# Side-chain replacements in an antibody against an archaeal cysteine hydrolase

The target was a cysteine hydrolase from a Thermoplasmatota archaeon.

Target sequence: MNGDKIGETAILVIDMINDFVTGKLGCENAENIVPDLKRFLEDAEEKGIPRIFIQDNHEEDDPEISHWGQHAMKGEEGSETVPQLQGLADERLRKKFYDSFYRTDLEQVLEERDIEEMILTGVTTDICIQNTAAGAFYRGYDITVIEDGTAALSQEKHQRALDYMESIFGAEILKLEKIKERW

Starting antibody Fv, numbered sequentially along each chain: VH: QVHLVQSGSELKKPGASVKVSCKASGYNFIRYKVKWVRQAPGQGLEWMGWISIGTNRPAYAQGFTGRFVFSLDTSVDTAFLEISSLKTEDTGIYYCATRVFIFGFFGRGPFKRVEVWGRGTLVTVSS VL: QSVLTQPPSASGTPGQSVNISCSGSSSIFANNHVYWYQQLPGTAPKLLIYRNNIRSSGVPDRFSGSKSDTSASLAISGLRSEDEADYYCATYDSNQKTRLFGGGTKLTVL

In silico complex, binder last:
């Protein structure tokens, strides 16, 4: 059966780094999405769909450090992509704030690739995903958030963030298998 | 609503230049790309490319990479199309368009995309 | 250069249904969304359908879209005289890094 195809689309993989999955600020919910997200990104690579990784990369004076403590520090293992997802990026960007657009090259990278739609994956649903979705909304991108390709520290925070993005930013909320049916 | 107001018709001779304006106005303007489309008399639509309001970067379709220049003046919310060294085959209607999002039902439900189009600018190039 | 092929004309009577086809290579259609535009005489184009089958705001549900790996279709049910227009499909061509329009289909409502 032919399904819908996503053209002019990029997959954003946000903050799938050691400190947010298995390290200092990690959680089981973040670990649990890794296997299926890996397979999803491999399928996307086969289809030629760009995968853009955007990852925290902090210096000691960064504002987040005073709030959360040291994490995802530049040059340390905590800021590196989790082993299971290494090698799957078409682009890799570093960020210092929750919003993946703020003071990064993300908008330029998306425009150079003629992207009009993005699929959001990674962590956390209620912080970096939600803030990046806001940035995408302000810039006029179509937004899909992957329910089982994102995670937060609790299911309640996760679900509230999904509901917020759907109702406020008009994001489409899909599971990995549903979006793959469109490929 | 966002409205795109385009400049009036132009009559030009071959070799001249023309600059078409496309002014965005409206209460809930959403920043996005301004797209340009040409339609020769009695012909179909032809994609010319776009310019990003956010980055001020243009992209041109094949066939439009030389004499055609997209630009912006964000101080007056206006996009421009300039065509230099005009040829008679440049005769046609030039449309600008942009994407906006609106709620499918006020306050609830997914946004639905709509494109807002200018009414077109007729450029006639004849000797 | 890639081409999107549409029949040059289509017709129907009020109340009937009509399909307008759009075909192209699988290398374009399999990986890219199809868009449909309506152009009433003397007016600017209007986006009807985006992302293969999603109606733009204000488009009645008697307009619908579908896509396969090599073709797309715009279906119009319950034809009305005001549906008489030119209809264009469009898709992204990643090789040329641009969108392409089909040649257009003139729909006549008899």
């Amino acid at each position: 059966m032919n399904g819908d195809k996503i053209g002019e689309t990029a997959i954003l993989v946000i903050d799938m780094i050691n400190d947010f999955v298995t390290g200092k600020l990690g959680c089981e919910n973040a670990e649990n999405i890794v296997p299926d997200l890996k397979r999803f990104l491999e399928d996307a690579e086969e289809k030629g769909i760009p995968r853009i990784f955007i990852q925290d990369n902090h210096e000691e004076d960064d504002p987040e450090i005073s709030h959360w403590g040291q994490h995802a520090m530049k040059g340390e293992e905590g800021s590196e992509t989790v082993p299971q997802l290494q090698g799957l990026a078409d682009e890799r960007l570093r960020k210092k704030f929750y919003d993946s657009f703020y003071r990064t090259d993300l908008e330029q990278v998306l425009e150079e690739r003629d992207i009009e739609e993005m699929i959001l994956t990674g962590v956390t649903t209620d912080i970096c995903i939600q803030n990046t979705a806001a940035g995408a909304f302000y810039r006029g991108y179509d937004i899909t958030v992957i329910e089982d390709g994102t995670a937060a520290l609790s299911q309640e925070k996760h679900q509230r963030a999904l509901d917020y993005m759907e109702s406020i930013f008009g994001a489409e909320i899909l599971k990995l298998e549903k979006i793959k049916e469109r490929w | 609503q966002v409205h795109l107001v385009q400049s009036g018709s132009e009559l030009k001779k071959p070799g001249a230049s023309v600059k078409v304006s496309c002014k965005a106005s409206g209460y809930n303007f959403i920043r996005y790309k301004v797209k340009w489309v040409r339609q020769a008399p009695g012909q179909g639509l032809e994609w010319m490319g776009w310019i990003s309001i956010g980055t001020n970067r243009p992209a041109y379709a094949q066939g439009f990479t030389g004499r055609f220049v997209f630009s912006l003046d964000t101080s007056v919310d206006t996009a421009f199309l300039e065509i230099s060294s005009l040829k008679t085959e440049d005769t046609g209607i030039y449309y600008c368009a942009t994407r906006v999002f609106i709620f499918g039902f006020f306050g609830r439900g997914p946004f639905k995309r709509v494109e807002v189009w200018g009414r077109g600018t007729l450029v006639t190039v004849s000797s | 250069q890639s081409v999107l092929t549409q029949p040059p004309s289509a017709s129907g009577t009020p109340g009937q249904s009509v399909n307008i086809s759009c075909s192209g290579s699988s290398s374009i259609f399999a990986n890219n969304h199809v868009y449909w535009y309506q152009q009433l005489p003397g007016t600017a184009p209007k986006l009807l359908i985006y992302r293969n089958n999603i109606r733009s705001s204000g488009v009645p549900d008697r307009f619908s879209g579908s896509k396969s790996d090599t073709s797309a279709s715009l279906a119009i049910s319950g034809l009305r005289s005001e549906d008489e227009a030119d209809y264009y499909c469009a898709t992204y061509d990643s090789n040329q890094k641009t969108r392409l329009f089909g040649g257009g289909t003139k729909l006549t409502v008899l």

All structures and outcomes here were computed predictions, and none was verified by measurement.

## 1. Heavy-chain p.Phe111Leu

This CDR-H3 replacement was predicted to be damaging relative to the starting design, which remained the reference. The phenylalanine had rested against target Phe137, Phe169 and Gly170, whereas the mutant could not be placed reliably. Leucine, though hydrophobic, probably made a poor substitute for a flat ring on this aromatic patch.

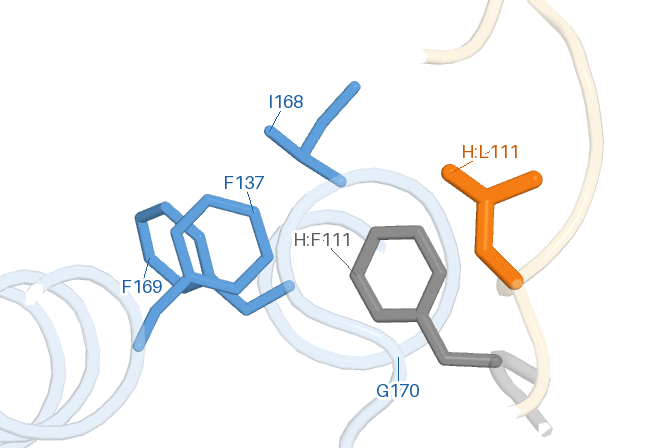
Heavy-chain p.Phe111Leu, with the old side chain in gray, the new one in orange, and target Phe137, Ile168, Phe169 and Gly170 in blue. Each close-up shows one of several predicted models, with close polar atoms joined by dashes; only those that persist from model to model count as bonds in the text.

## 2. Heavy-chain p.Phe111Tyr and light-chain p.Tyr92Ala

Together, these replacements were predicted to be severely damaging. The first added a hydroxyl beside the target's aromatic patch. The second removed a CDR-L3 side chain that had touched target Glu8 and Asp114 and hydrogen-bonded to the latter. No dependable binding arrangement emerged, and either change could have been responsible.

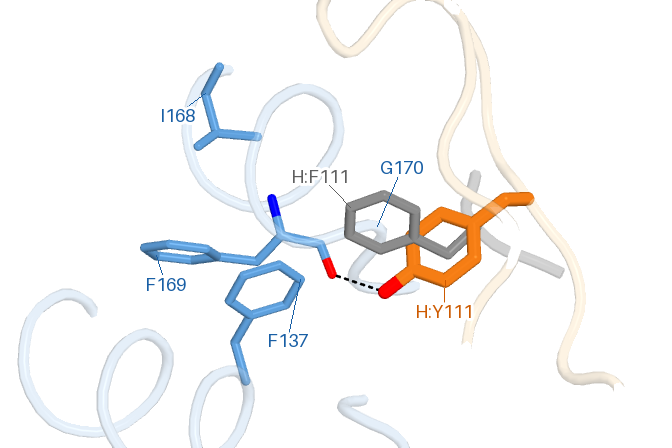
Heavy-chain p.Phe111Tyr beside target Phe137, Phe169 and Gly170.

## 3. Heavy-chain p.Ser52Val

Valine at this CDR-H2 position was predicted to be damaging. Serine had formed a hydrogen bond with Glu111 on a target helix, and the mutant's position on the target was uncertain. A branched, nonpolar side chain cannot donate that bond, which plausibly explained the setback.

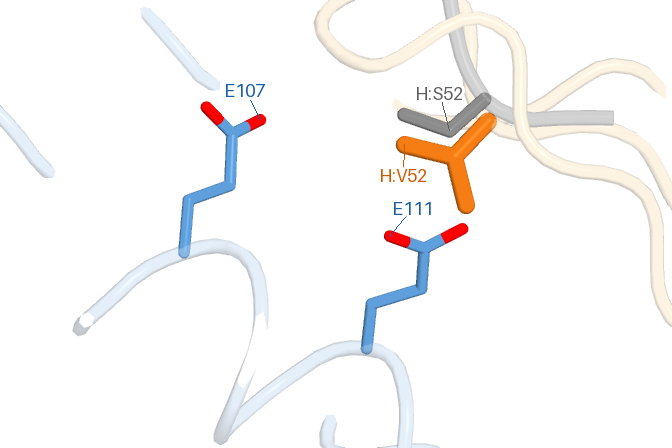
Heavy-chain p.Ser52Val with target Glu107 and Glu111.

## 4. Heavy-chain p.Thr55Ser

The prediction for this CDR-H2 replacement was strongly damaging. Threonine had nestled against target Glu107 and Glu111, hydrogen-bonding to the latter, but the mutant found no convincing fit. Since serine kept the hydroxyl, threonine's methyl group may have supplied packing or held that hydroxyl in place.

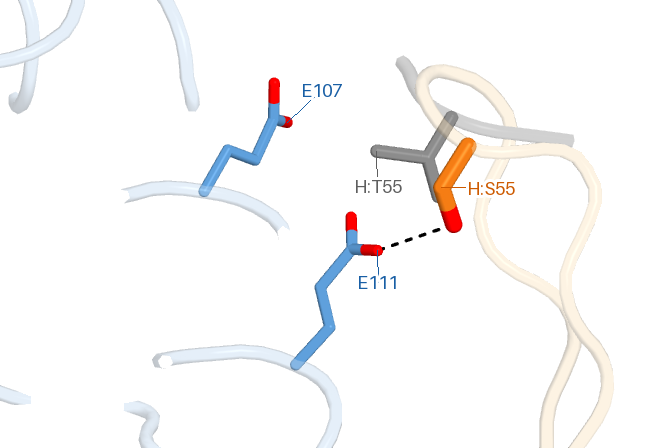
Heavy-chain p.Thr55Ser with target Glu107 and Glu111.

## 5. Light-chain p.Asn52Arg

Arginine here in CDR-L2 was predicted to be highly damaging. The asparagine had made no consistent contact with the target, and the mutant complex was too uncertain to interpret. The contacts therefore offered no explanation.

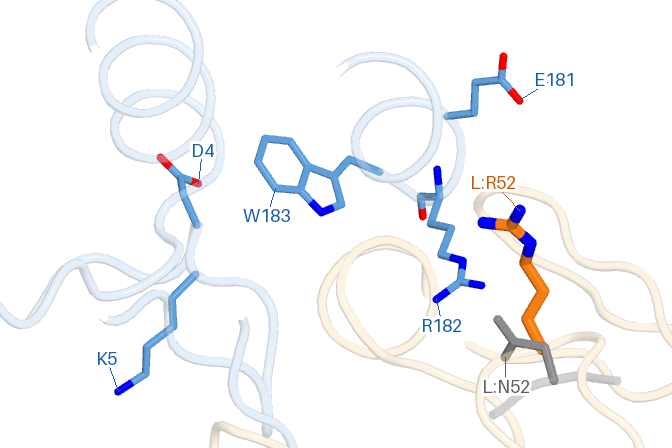
Light-chain p.Asn52Arg with target Asp4, Lys5, Glu181, Arg182 and Trp183.

## 6. Light-chain p.Asn31Ile

This CDR-L1 replacement was predicted to be damaging, so the starting design was still the reference. Asparagine had only grazed target Ile6, Gly7 and Lys47, and the mutant lacked a reliable placement. A polar side chain may have suited this edge of the interface better than a greasy one.

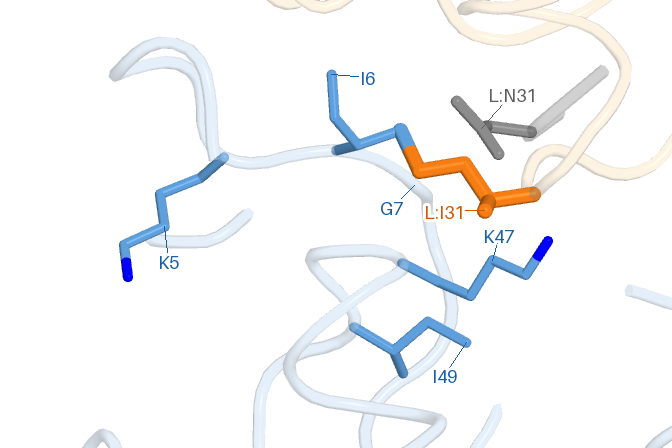
Light-chain p.Asn31Ile near target Ile6, Gly7 and Lys47.

## 7. Light-chain p.Asn32Arg and p.Tyr92Phe

The pair was predicted to be advantageous, and the mutant became the reference. In CDR-L1, asparagine had brushed target Gly7, while arginine made equally faint contact with target Glu8. In CDR-L3, phenylalanine gave up tyrosine's contact with target Glu8 and hydrogen bond to target Asp114, lying instead against target Glu112, Arg113 and Asp114.

The whole antibody shifted. Heavy-chain Lys33 gained a salt bridge to target Asp114 and a hydrogen bond to the backbone of target Glu111, and heavy-chain Arg113 bonded to the backbone of target Gly140. Meanwhile, heavy-chain Thr55 let go of target Glu111, and heavy-chain Tyr32 left target Gly140. The benefit may have come from this reseating, but neither replacement could be credited alone.

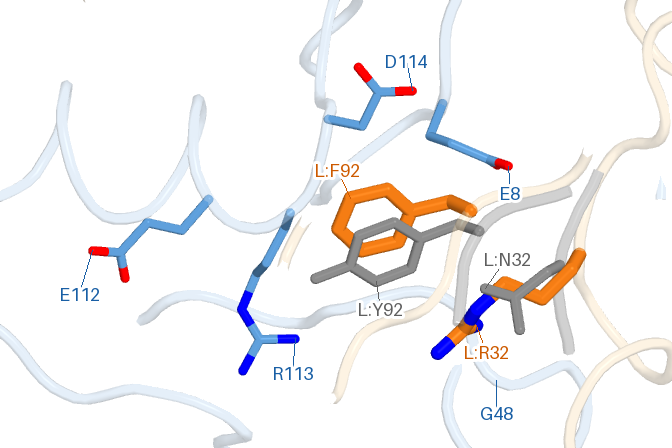
Light-chain p.Asn32Arg and p.Tyr92Phe with target Glu8, Glu112, Arg113 and Asp114, the old binder superimposed on the new pose.

## 8. Heavy-chain p.Tyr32Gly

Glycine at this CDR-H1 position was predicted to be advantageous and was carried forward. Tyrosine had leaned on target Glu116 and Tyr141 and hydrogen-bonded to the backbone of target Ile115. Glycine merely skimmed target Glu111.

As the antibody moved again, heavy-chain Arg113 traded packing against target Asp142 for packing and a salt bridge with target Glu116. Light-chain His33 lost a backbone hydrogen bond to target Glu8, and light-chain Phe92 parted from target Asp114. Removing the bulky ring may have given target Glu116 room to meet a charged partner.

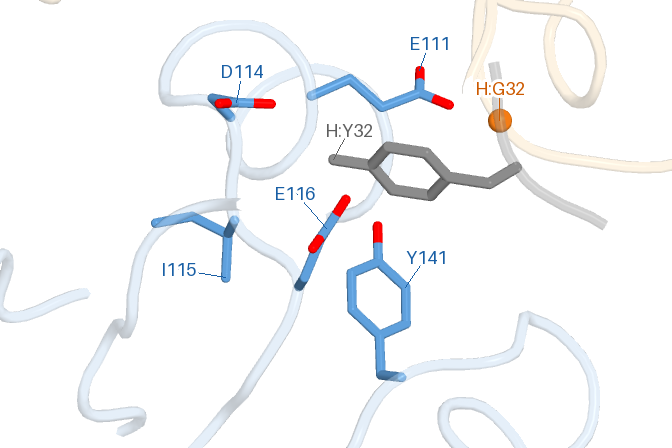
Heavy-chain p.Tyr32Gly with target Glu111, Ile115, Glu116 and Tyr141.

## 9. Light-chain p.Tyr50Phe

Against the new reference, this framework replacement was predicted to be severely damaging. Tyrosine had contacted target Ile6, whereas phenylalanine touched the whole stretch from target Gly3 to Ile6. Heavy-chain Arg99 also gained packing against target Glu116. These added contacts did not explain the result, a reminder that more contact need not mean a better design.

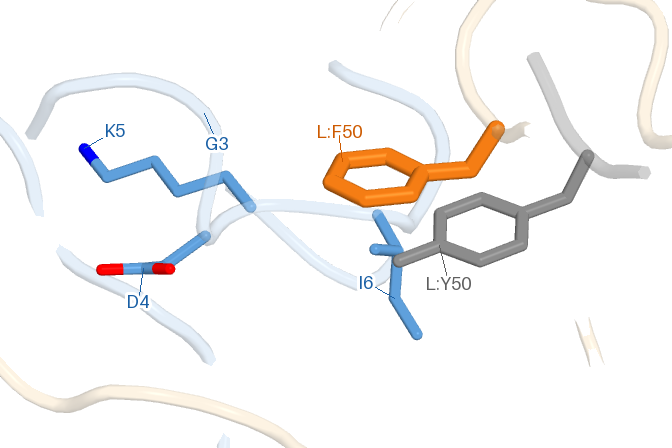
Light-chain p.Tyr50Phe alongside target Gly3, Asp4, Lys5 and Ile6.

## 10. Light-chain p.Tyr35Lys

A strongly damaging effect was predicted for this CDR-L1 replacement. Tyrosine had sat against target Ile6 and hydrogen-bonded both to its backbone and to target Glu8. With lysine, no trustworthy complex emerged. Although its charge could complement glutamate, its flexible chain probably could not stand in for a rigid ring with a well-placed hydroxyl.

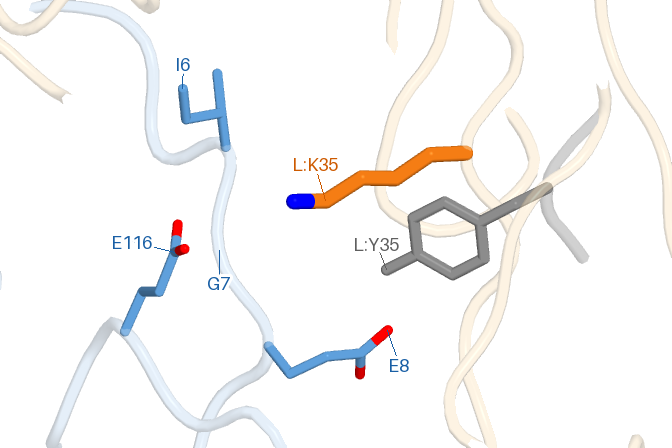
Light-chain p.Tyr35Lys with target Ile6, Gly7, Glu8 and Glu116.

## 11. Heavy-chain p.Arg113Asn

This CDR-H3 replacement was predicted to be advantageous and joined the reference. Arginine had formed salt bridges with target Glu116 and Asp142, bonded to the backbone of target Gly140, and touched target Lys5 and Ile6. Asparagine instead hydrogen-bonded to target Glu116, while its backbone paired with that of target Asp4.

Nearby, heavy-chain Arg31 took up a bond to the backbone of target Gly140, heavy-chain Ile102 reached target Met1, and heavy-chain Phe111 met target Asp142. Losses included the salt bridge between heavy-chain Arg57 and target Asp105. The shorter side chain perhaps let the loop settle against the target's N-terminus, outweighing the lost charge pairs.

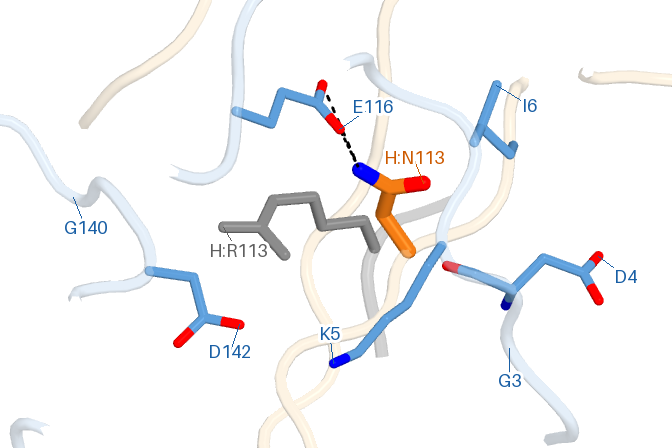
Heavy-chain p.Arg113Asn among target Asp4, Lys5, Ile6, Glu116, Gly140 and Asp142.

## 12. Heavy-chain p.Lys112Ile and p.Val114Ile

This CDR-H3 double mutant was predicted to be highly damaging. Lysine had lain against target Gly3 and Asp4, and valine against target Met1, but the mutant could not be positioned with confidence. Losing a positive charge near aspartate or adding bulk near methionine might have disturbed the fit, though the two effects could not be separated.

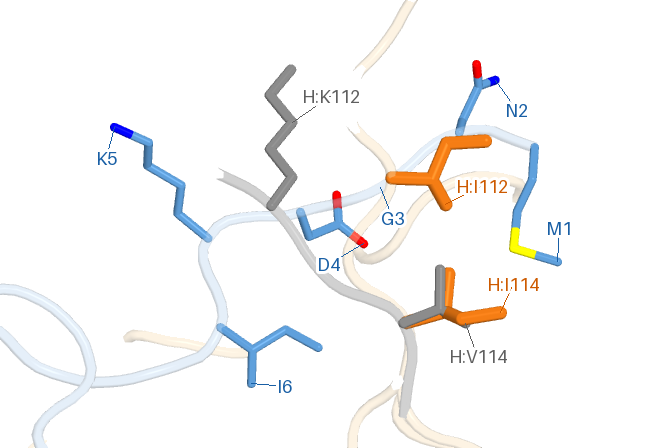
Heavy-chain p.Lys112Ile and p.Val114Ile with target Met1 through Ile6, the mutant superimposed on the earlier pose.

## 13. Heavy-chain p.Phe101Met

Methionine at this CDR-H3 site was predicted to be severely damaging. Phenylalanine had no persistent target contact in the reference, while methionine touched target Asp142 and the antibody shifted. Some contacts formed elsewhere, but those that heavy-chain Arg31, Ile102 and Phe111 had gained in mutant 11 disappeared. The ring may therefore have helped indirectly, by supporting the loop's shape.

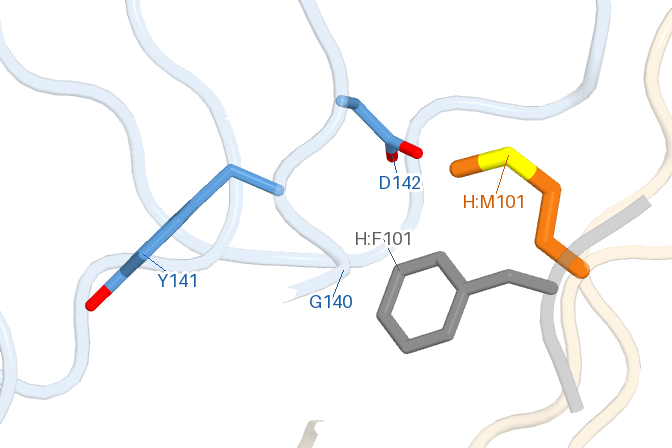
Heavy-chain p.Phe101Met with target Gly140, Tyr141 and Asp142, the old binder superimposed on the new pose.

## 14. Heavy-chain p.Phe111Pro

The proline mutant was predicted to be strongly damaging. By this stage the phenylalanine lay against target Glu116 and Asp142 rather than the aromatic patch. Proline kept no regular target contact, and heavy-chain Arg31 lost its bond to the backbone of target Gly140. As with leucine, the missing ring was a plausible cause, and proline may also have constrained the CDR-H3 backbone.

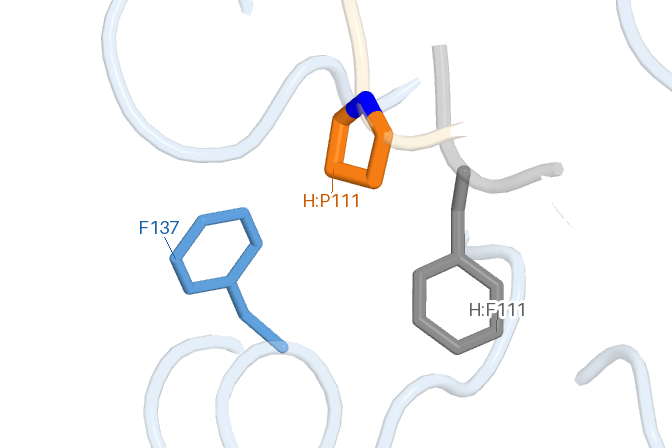
Heavy-chain p.Phe111Pro with target Phe137, the old binder superimposed on the new pose.

## 15. Heavy-chain p.Trp50Phe

In CDR-H2, this replacement was predicted to be highly damaging. Tryptophan had covered target Glu111 and Glu112, whereas the mutant's placement was unresolved. Glutamate side chains have nonpolar stems that can pack against rings, and phenylalanine was probably too small to span them.

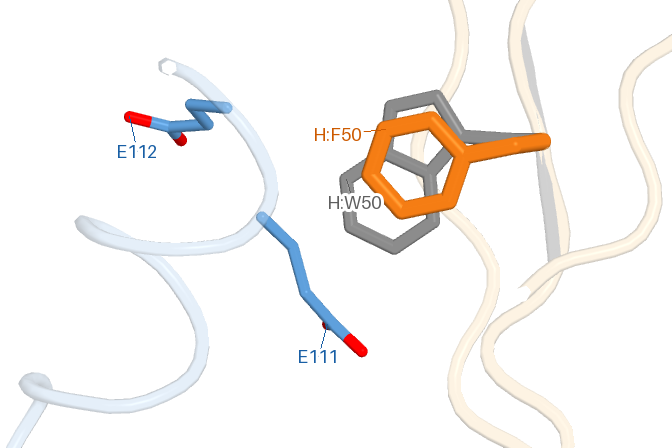
Heavy-chain p.Trp50Phe with target Glu111 and Glu112, the mutant superimposed on the earlier pose.

## 16. Light-chain p.Arg99Gly

This CDR-L3 replacement was predicted to be damaging and was not kept. Arginine had pressed against target Asp114 and formed a salt bridge with it, while glycine made no lasting contact. Heavy-chain Ile102 and Lys112 also lost their hold on the target's N-terminus. Contacts gained elsewhere with target Ile6 and Asp105 apparently did not compensate.

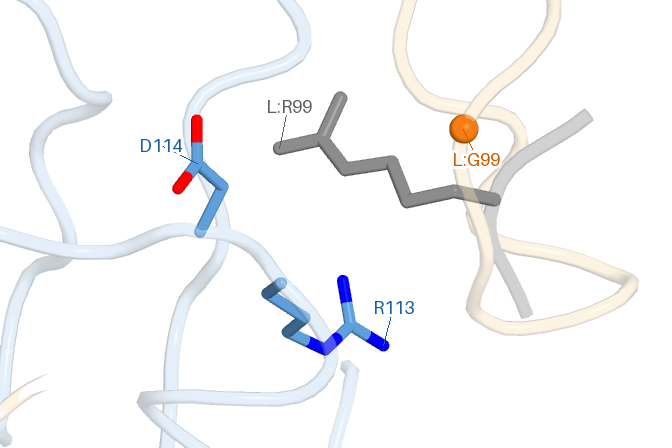
Light-chain p.Arg99Gly with target Arg113 and Asp114.

## The resulting design

The best design was mutant 11, carrying light-chain p.Asn32Arg and p.Tyr92Phe with heavy-chain p.Tyr32Gly and p.Arg113Asn. The combination was predicted to be strongly advantageous over the start, although confidence in its interface was only moderate.

Final sequence: VH: QVHLVQSGSELKKPGASVKVSCKASGYNFIRGKVKWVRQAPGQGLEWMGWISIGTNRPAYAQGFTGRFVFSLDTSVDTAFLEISSLKTEDTGIYYCATRVFIFGFFGRGPFKNVEVWGRGTLVTVSS VL: QSVLTQPPSASGTPGQSVNISCSGSSSIFANRHVYWYQQLPGTAPKLLIYRNNIRSSGVPDRFSGSKSDTSASLAISGLRSEDEADYYCATFDSNQKTRLFGGGTKLTVL

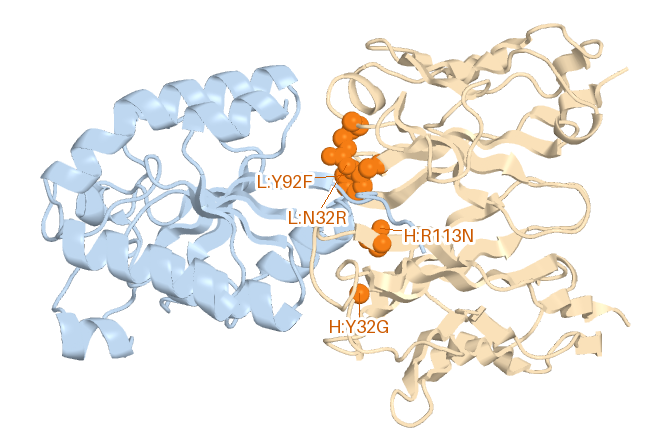
The whole final complex, with the target in pale blue, the binder in pale orange, and side chains that differ from the start as orange spheres.

## What the predictions favored

On the target's acidic surface, the predictions favored positive charges in particular places. Heavy-chain Lys33 and light-chain Arg99 paired with target Asp114, and heavy-chain Arg99 with target Asp114 and Glu116, although only the light-chain arginine was tested. The target helix bearing Glu111 called for a broad ring at heavy-chain Trp50, a small hydroxyl at heavy-chain Ser52 and, at least in the starting pose, the branched heavy-chain Thr55.

Along the target's N-terminal segment, the predictions favored tyrosines at light-chain positions 35 and 50, and a short, neutral hydrogen-bonding residue at heavy-chain position 113. They also preferred glycine to tyrosine at heavy-chain position 32, and phenylalanines at heavy-chain positions 101 and 111.

The changes to avoid were shrinking the favored rings, stripping hydroxyls from those tyrosines or that serine, and adding positive charge merely because the site was acidic. Even conservative replacements could be severely damaging in these predictions.